Scientist: The target is a bacterial DUF4258 domain-containing protein: MQYFFSEHVFRRMAERSFSPNTIKEVIQNGKTIKEYPDDTPYPSRLILGYDGNRPIHVVSAYDQDDDMEYIITVYEPDTQLWTSDFTKRRN

The starting nanobody, numbered sequentially along its chain, is: EVQLLESGGGEVQPGGSLRLSCAASGFTVSDYTMSWYRQAPGKQREWVSIIFESGSTFYAESVKGRFTISRDNAKNTLYLQMSSLRAEDTAVYYCARHDYSGYSRAGLLKTYWGQGTLVTVKP

This is the structural model for those sequences.
Amino acid sequence: MQYFFSEHVFRRMAERSFSPNTIKEVIQNGKTIKEYPDDTPYPSRLILGYDGNRPIHVVSAYDQDDDMEYIITVYEPDTQLWTSDFTKRRN
Amino acid sequence: EVQLLESGGGEVQPGGSLRLSCAASGFTVSDYTMSWYRQAPGKQREWVSIIFESGSTFYAESVKGRFTISRDNAKNTLYLQMSSLRAEDTAVYYCARHDYSGYSRAGLLKTYWGQGTLVTVKP
Repeated sequence: MQYFFSEHVFRRMAERSFSPNTIKEVIQNGKTIKEYPDDTPYPSRLILGYDGNRPIHVVSAYDQDDDMEYIITVYEPDTQLWTSDFTKRRN
Repeated sequence: EVQLLESGGGEVQPGGSLRLSCAASGFTVSDYTMSWYRQAPGKQREWVSIIFESGSTFYAESVKGRFTISRDNAKNTLYLQMSSLRAEDTAVYYCARHDYSGYSRAGLLKTYWGQGTLVTVKP
């Protein structure tokens, strides 16, 4: 699998917020908590993973034709906006 | 028609240098996000370096400080200057153009690939 990181994601990585290896591990081993099947040109998903105790959300789209994962956004979920298990948005 | 033609690969000793070129046709290189990937024998293709339309550049940790991505708009060519080469840098190197809007989940997402150029670092 090949990866594309957006400029926004690279800037977050340069701020030492996330490593490329951590993002790849979330894609490969994380829990899909939301799917966006109507997204174009490719369906996308929100994935929860962890770097140690640190929760990480990754939004990505998978291009099966080129075996390419497009990393759209990466963030540490805000506990004020997400439930304590980080799987659902608070109202 | 989008075409990407890599060149400049070859054999080099450890510690040596090479400059890869990617001649583009059908578009202007500075109008698109451009990158280098590489694939070693028996391994998956991996990202090496990227240059965005803004001119911002980023590198895989394994090549930081040794490789430099650049573009020459007059020649419509993307470059990868490689120095301090190591055996683990042996791979086929691919130029890529990414169509990516950068602003939405539903943006344009497409990658165009060159055919690759082989770099061999020998002891």

All structures and binding outcomes here are computed, not measured.

Does the first candidate, Y100I with R105D, weaken or strengthen the binder's grip?

Colleague: It weakens the predicted grip. In the binder's CDR3 loop, Ile100 keeps tyrosine's contact with target Phe4 but loses Ser6. Binder Arg105 lies against target Tyr36, Asp39 and Val59, forming a salt bridge with Asp39; aspartate makes only a backbone hydrogen bond to target Thr40. Charge repulsion may contribute, and new packing by binder Tyr103 and Leu108 does not compensate. The start remains the incumbent.

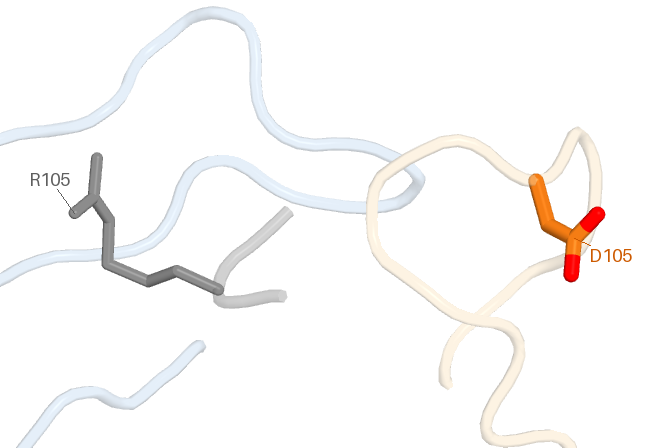
R105D with the old binder laid onto the new pose, old side chain gray and new orange; target residues, blue in other close-ups, are too distant to draw. Here and below, any dashes link polar atoms that lie close in one sampled model; the discussion ignores those that don't recur across predictions.

Scientist: Does F58V with G107R impair binding?

Colleague: No, predicted binding improves, and both changes enter the incumbent. In CDR3, Gly107 only grazes target Thr40 and Pro41, whereas arginine gains a salt bridge to target Asp39, a backbone-to-backbone hydrogen bond with Thr40 and packing against Ile72. In CDR2, Val58 still meets target Phe10. Binder Trp47 and Leu109 gain contacts, while Ile50 loses target Phe4. Arginine suits the acidic loop, though neither change is tested alone.

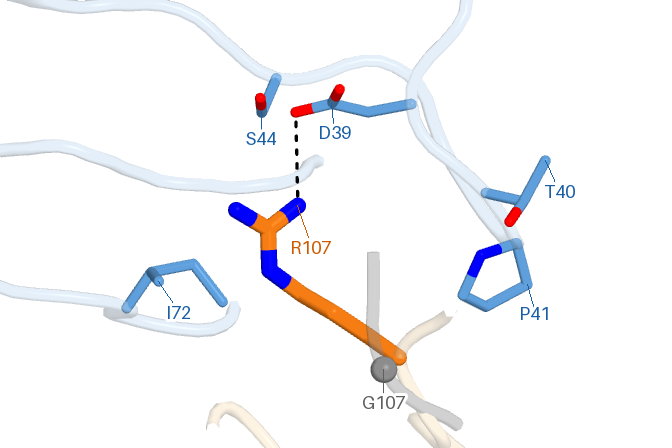
G107R with target Asp39, Thr40, Pro41, Ser44 and Ile72.

Scientist: Is complex formation favored or disfavored by H98V?

Colleague: Strongly disfavored in the prediction. His98 in CDR3 rests against target Phe4, and with valine no reliable binding arrangement emerges. A short, branched side chain probably cannot replace that ring contact.

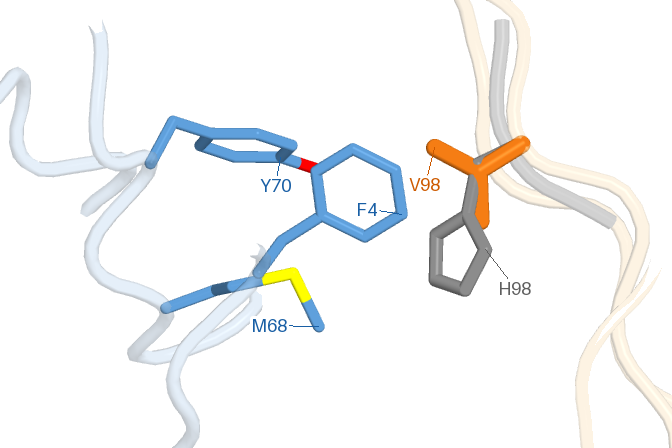
H98V with target Phe4, Met68 and Tyr70.

Scientist: Any binding penalty from H98V with R107Y?

Colleague: Yes, a large predicted penalty. The binder cannot be placed with confidence. Tyrosine lacks the charge that pairs with target Asp39, but H98V is very damaging alone, so tyrosine's share is unknown.

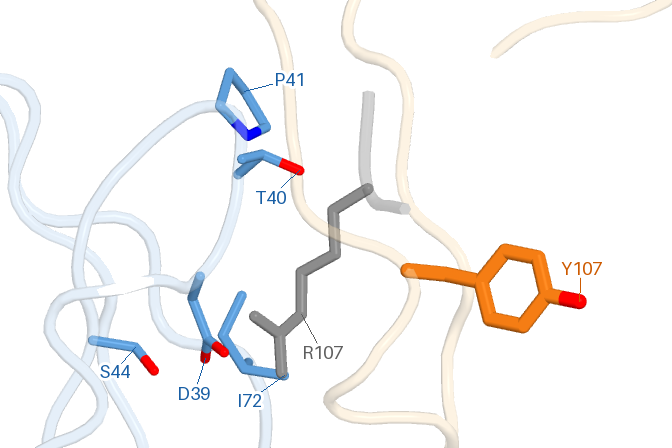
R107Y with target Asp39, Thr40, Pro41, Ser44 and Ile72.

Scientist: Does F52N with S54K tend to improve or spoil binding?

Colleague: It spoils modelled binding badly, leaving the complex uncertain. In CDR2, Phe52 covers target Ser6, Glu7 and Phe10, while Ser54 hydrogen-bonds to that same glutamate. Asparagine gives up the aromatic surface, and lysine, despite its complementary charge, may be too long to replace serine.

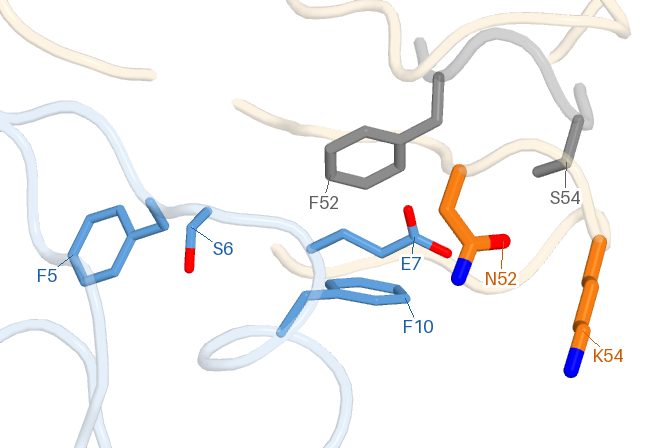
F52N and S54K with target Phe5, Ser6, Glu7 and Phe10.

Scientist: Does Y100R weaken or strengthen the grip?

Colleague: It greatly weakens the predicted grip. Binder Tyr100 lies against target Phe4 and Ser6, and arginine yields no dependable pose. A flexible, charged chain seems a poor substitute for a ring here.

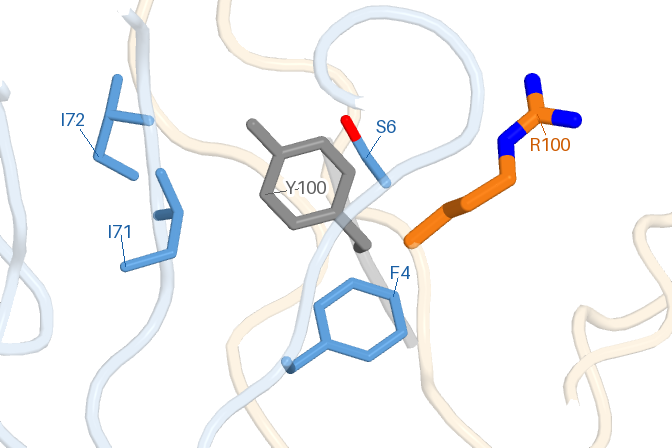
Y100R laid onto the incumbent's pose, with target Phe4, Ser6, Ile71 and Ile72.

Scientist: Does T111K impair binding?

Colleague: Yes, computed binding is severely impaired. Thr111 in CDR3 touches target Met68 and hydrogen-bonds to Tyr70 through both backbone and side chain. Lysine leaves the placement unresolved, perhaps because this close fit needs a compact hydroxyl-bearing residue.

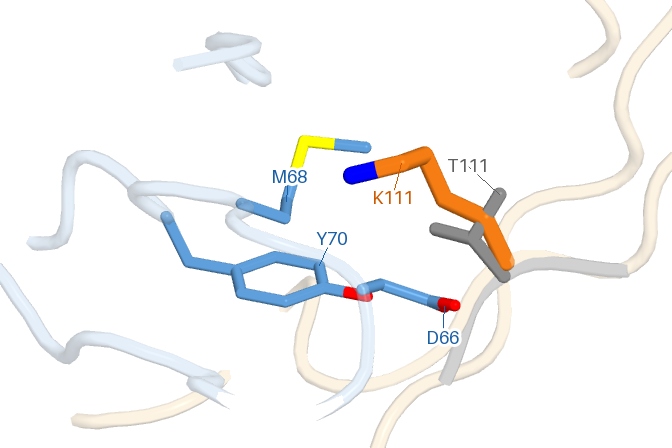
T111K laid onto the incumbent's pose, with target Asp66, Met68 and Tyr70.

Scientist: Is complex formation favored or disfavored by Y100D with R107G?

Colleague: Disfavored, the model predicts. Binder Asp100 retains target Phe4 but loses Ser6. Glycine gives up arginine's bonds to target Asp39 and Thr40, and binder positions 107 and 109 both lose target Ile72. Either change could account for the decline.

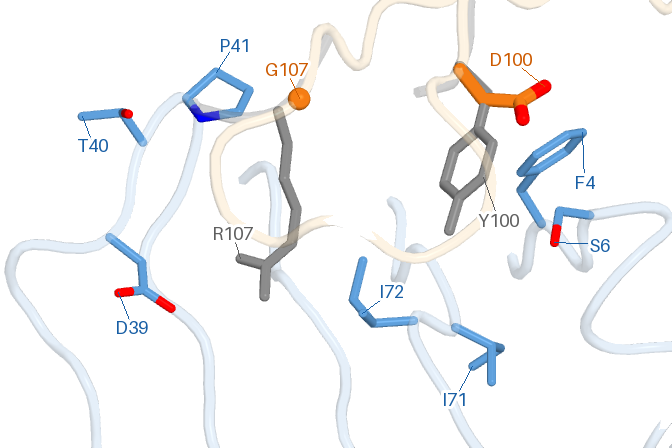
R107G and Y100D with target Phe4, Ser6, Asp39, Thr40, Pro41 and Ile72.

Scientist: Any penalty from S56K with R107P?

Colleague: Yes, a heavy one is predicted, with no trustworthy pose. Ser56 in CDR2 hydrogen-bonds to target Glu7, a spacing lysine may not match. Proline has neither arginine's charge for target Asp39 nor a backbone amide hydrogen, which might matter for pairing with target Thr40.

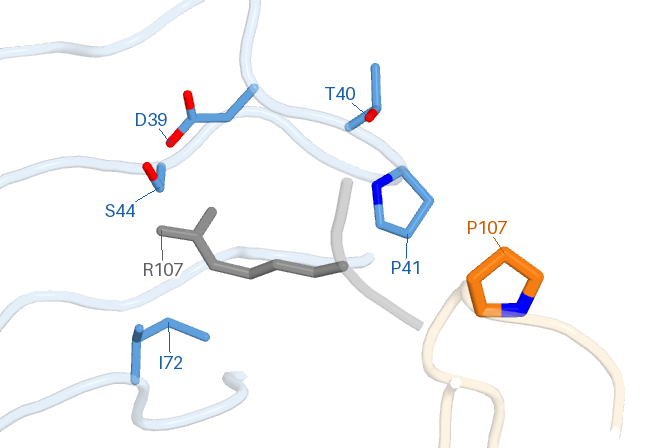
R107P laid onto the incumbent's pose, with target Asp39, Thr40, Pro41 and Ile72.

Scientist: Does F52L with L109I tend to improve or spoil binding?

Colleague: It spoils predicted binding severely, and no convincing complex forms. Binder Phe52 meets the start of a target helix, while Leu109 in CDR3 nestles among target Pro41, Tyr42, Tyr70 and Ile72. Both replacements remain hydrophobic, suggesting that shape matters at one or both sites.

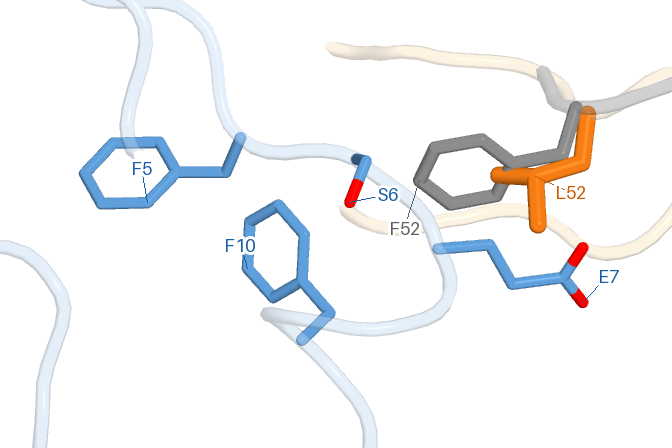
F52L laid onto the incumbent's pose, with target Phe5, Ser6, Glu7 and Phe10.

Scientist: Is the grip weaker or stronger with S56K and L109T?

Colleague: Much weaker, as modelled, with the binder's position uncertain. The pair removes the serine that bonds to target Glu7 and puts a smaller, polar residue in place of the leucine beside target Tyr42 and Tyr70. Their effects cannot be separated.

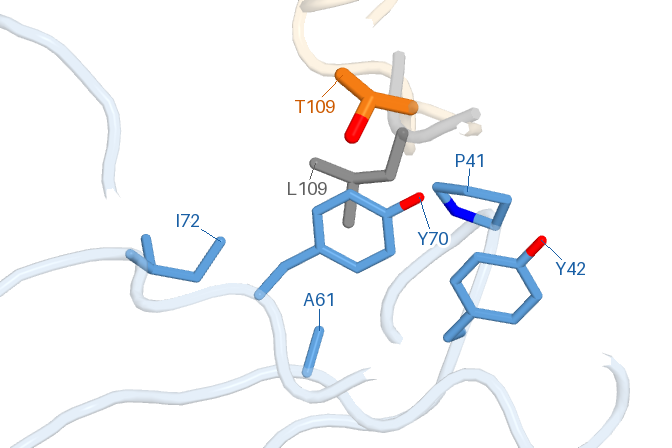
L109T laid onto the incumbent's pose, with target Pro41, Tyr42, Ala61, Tyr70 and Ile72.

Scientist: Does T33I impair binding?

Colleague: Yes, predicted binding falls sharply. Thr33 in CDR1 sits against target Phe4, and isoleucine gives no reliable pose. Extra bulk or the missing hydroxyl may be responsible; the contacts do not say which.

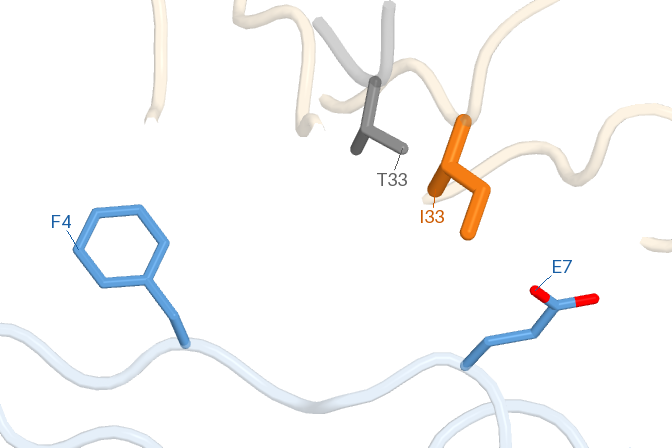
T33I with target Phe4 and Glu7.

Scientist: Is complex formation favored or disfavored by H98Y?

Colleague: Strongly disfavored in the model, with no settled arrangement. Tyrosine still offers target Phe4 a ring, yet fares poorly, as valine does. Histidine's particular size or polarity may be what fits.

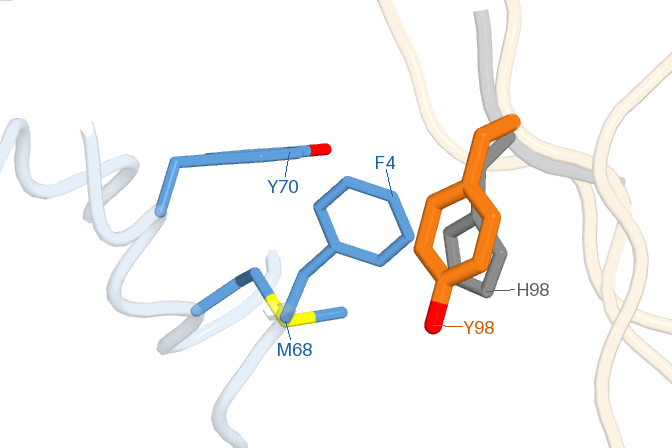
H98Y laid onto the incumbent's pose, with target Phe4, Met68 and Tyr70.

Scientist: Any penalty from R107G with L109R?

Colleague: Yes, a large computed penalty. Binder Gly107 has no lasting target contact, and Arg109 merely brushes target Pro41 and Tyr42, losing Tyr70 and Ile72. Binder Arg105 picks up target Val59 and Ile72, while binder Trp47 loses target Phe5 and Pro20. Placing a charge at a hydrophobic patch plausibly compounds the lost salt bridge.

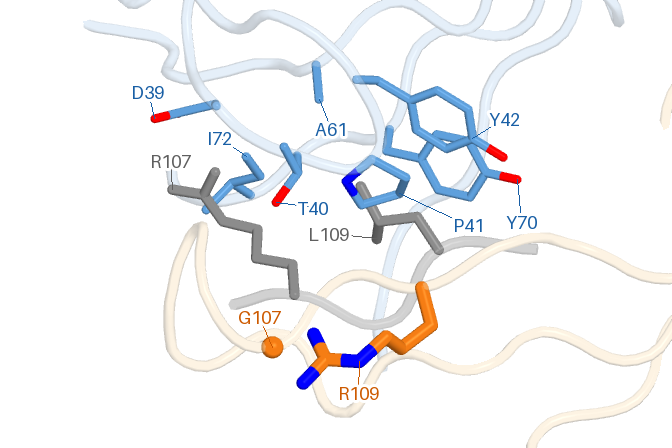
L109R and R107G with target Asp39, Thr40, Pro41, Tyr42, Tyr70 and Ile72.

Scientist: Does A106Y tend to improve or spoil binding?

Colleague: It improves predicted binding and joins F58V and G107R in the incumbent. Ala106 in CDR3 scarcely reaches target Thr40, whereas tyrosine packs against it. The larger side chain probably helps by covering more of that loop.

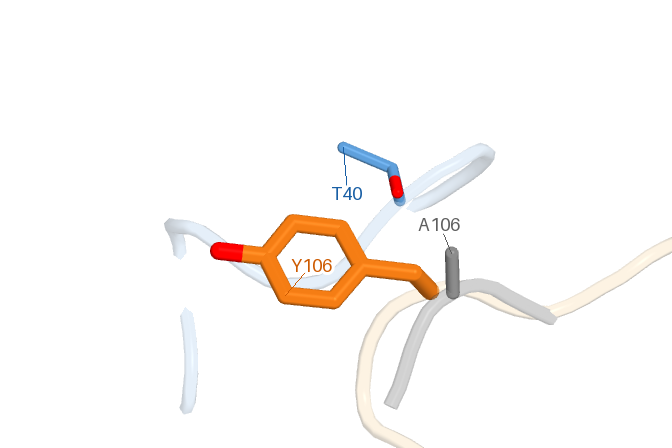
A106Y with target Thr40.

Scientist: Does F52N with R105I weaken or strengthen the grip?

Colleague: It weakens the expected grip greatly, leaving no credible pose. Asparagine removes the ring beside target Phe10, and isoleucine cannot form a salt bridge with target Asp39. Two separate parts of the interface probably suffer together.

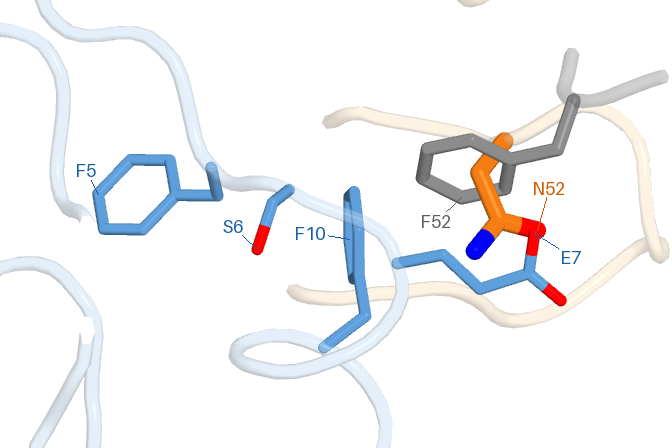
F52N with target Phe5, Ser6, Glu7 and Phe10.

Scientist: Does H98I impair binding?

Colleague: Yes, severely in the prediction, and the complex is again ill-defined. Alongside valine and tyrosine, isoleucine suggests that hydrophobic surface alone cannot replace the binder's histidine against target Phe4.

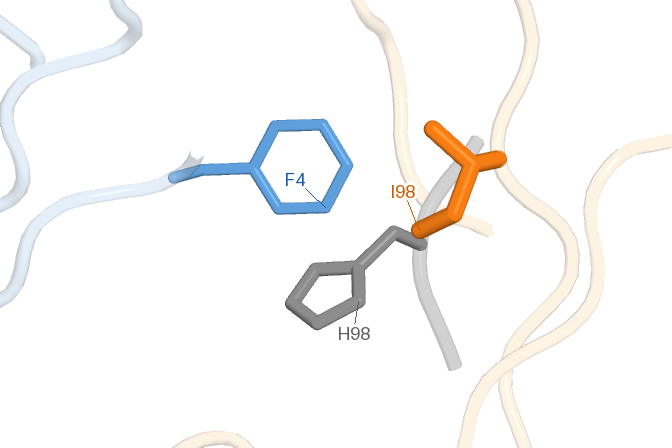
H98I with target Phe4.

Scientist: Is complex formation favored or disfavored by Y106P?

Colleague: Heavily disfavored, as computed. Proline loses the packing against target Thr40 and only skims Ile72. Binder Arg105 loses its backbone bond to target Thr40, and binder Trp47 and Trp113 shed contacts, although Ile50 regains target Phe4. Proline's rigid backbone may distort CDR3.

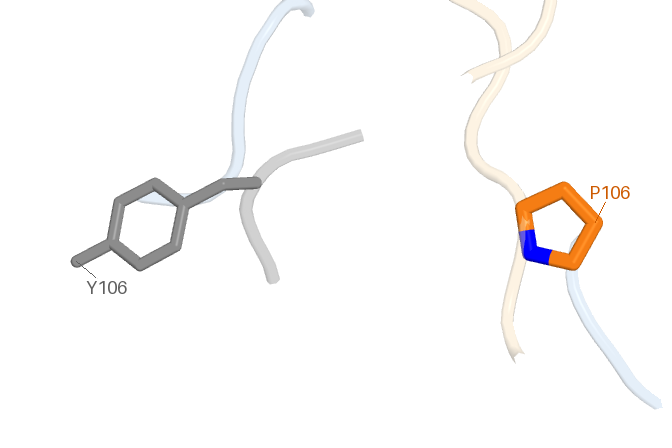
Y106P with the old binder laid onto the new pose and no target residue near enough to draw.

Scientist: Any penalty from V58F with L108K?

Colleague: None; it is a predicted bonus, and both changes are kept. The restored binder Phe58 contacts target Phe10, as valine does. Binder Ile50 regains target Phe4, while binder Trp47 loses target Pro20. At CDR3 position 108, neither leucine nor lysine touches the target consistently. The contacts do not clearly explain the gain.

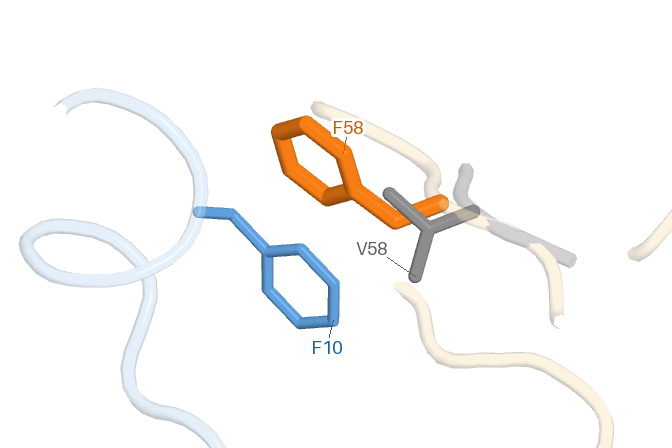
V58F with target Phe10.

Scientist: Which design is best overall?

Colleague: This last incumbent, carrying A106Y, G107R and L108K, is predicted to bind far better than the start: EVQLLESGGGEVQPGGSLRLSCAASGFTVSDYTMSWYRQAPGKQREWVSIIFESGSTFYAESVKGRFTISRDNAKNTLYLQMSSLRAEDTAVYYCARHDYSGYSRYRKLKTYWGQGTLVTVKP

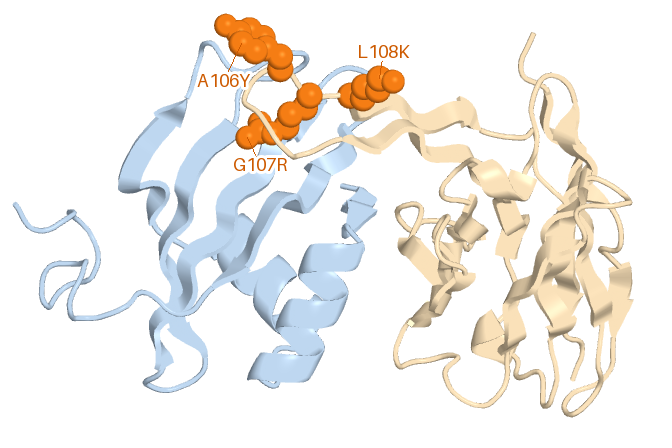
The final complex, target pale blue and binder pale orange, with side chains that differ from the start as orange spheres.

Scientist: What does this target want from a binder?

Colleague: The predictions favor closely fitted packing around target Phe4, supplied by a small Thr33 and the rings of His98 and Tyr100. Target Phe10 takes the binder's hydrophobic Trp47, Ile50, Phe52 and Phe58, while target Glu7 takes hydrogen bonds from the short serines at 54 and 56.

At the target's Asp39 and Thr40, they favor binder arginines at 105 and 107 for salt bridges and backbone pairing, with tyrosine between them. Binder Leu109 fits target Pro41, Tyr42 and Tyr70, and binder Thr111 hydrogen-bonds to that last tyrosine. Framework Tyr37, Gln44, Arg45 and Trp113 hold the target's N-terminal stretch, though no candidate varies them.

The predictions argue against valine, isoleucine or tyrosine at binder position 98, isoleucine at 33, long positive side chains at 100 or 111, and proline at 106. They also favor leaving binder Phe52, Leu109, both serines and both CDR3 arginines in place, though that evidence comes only from paired changes.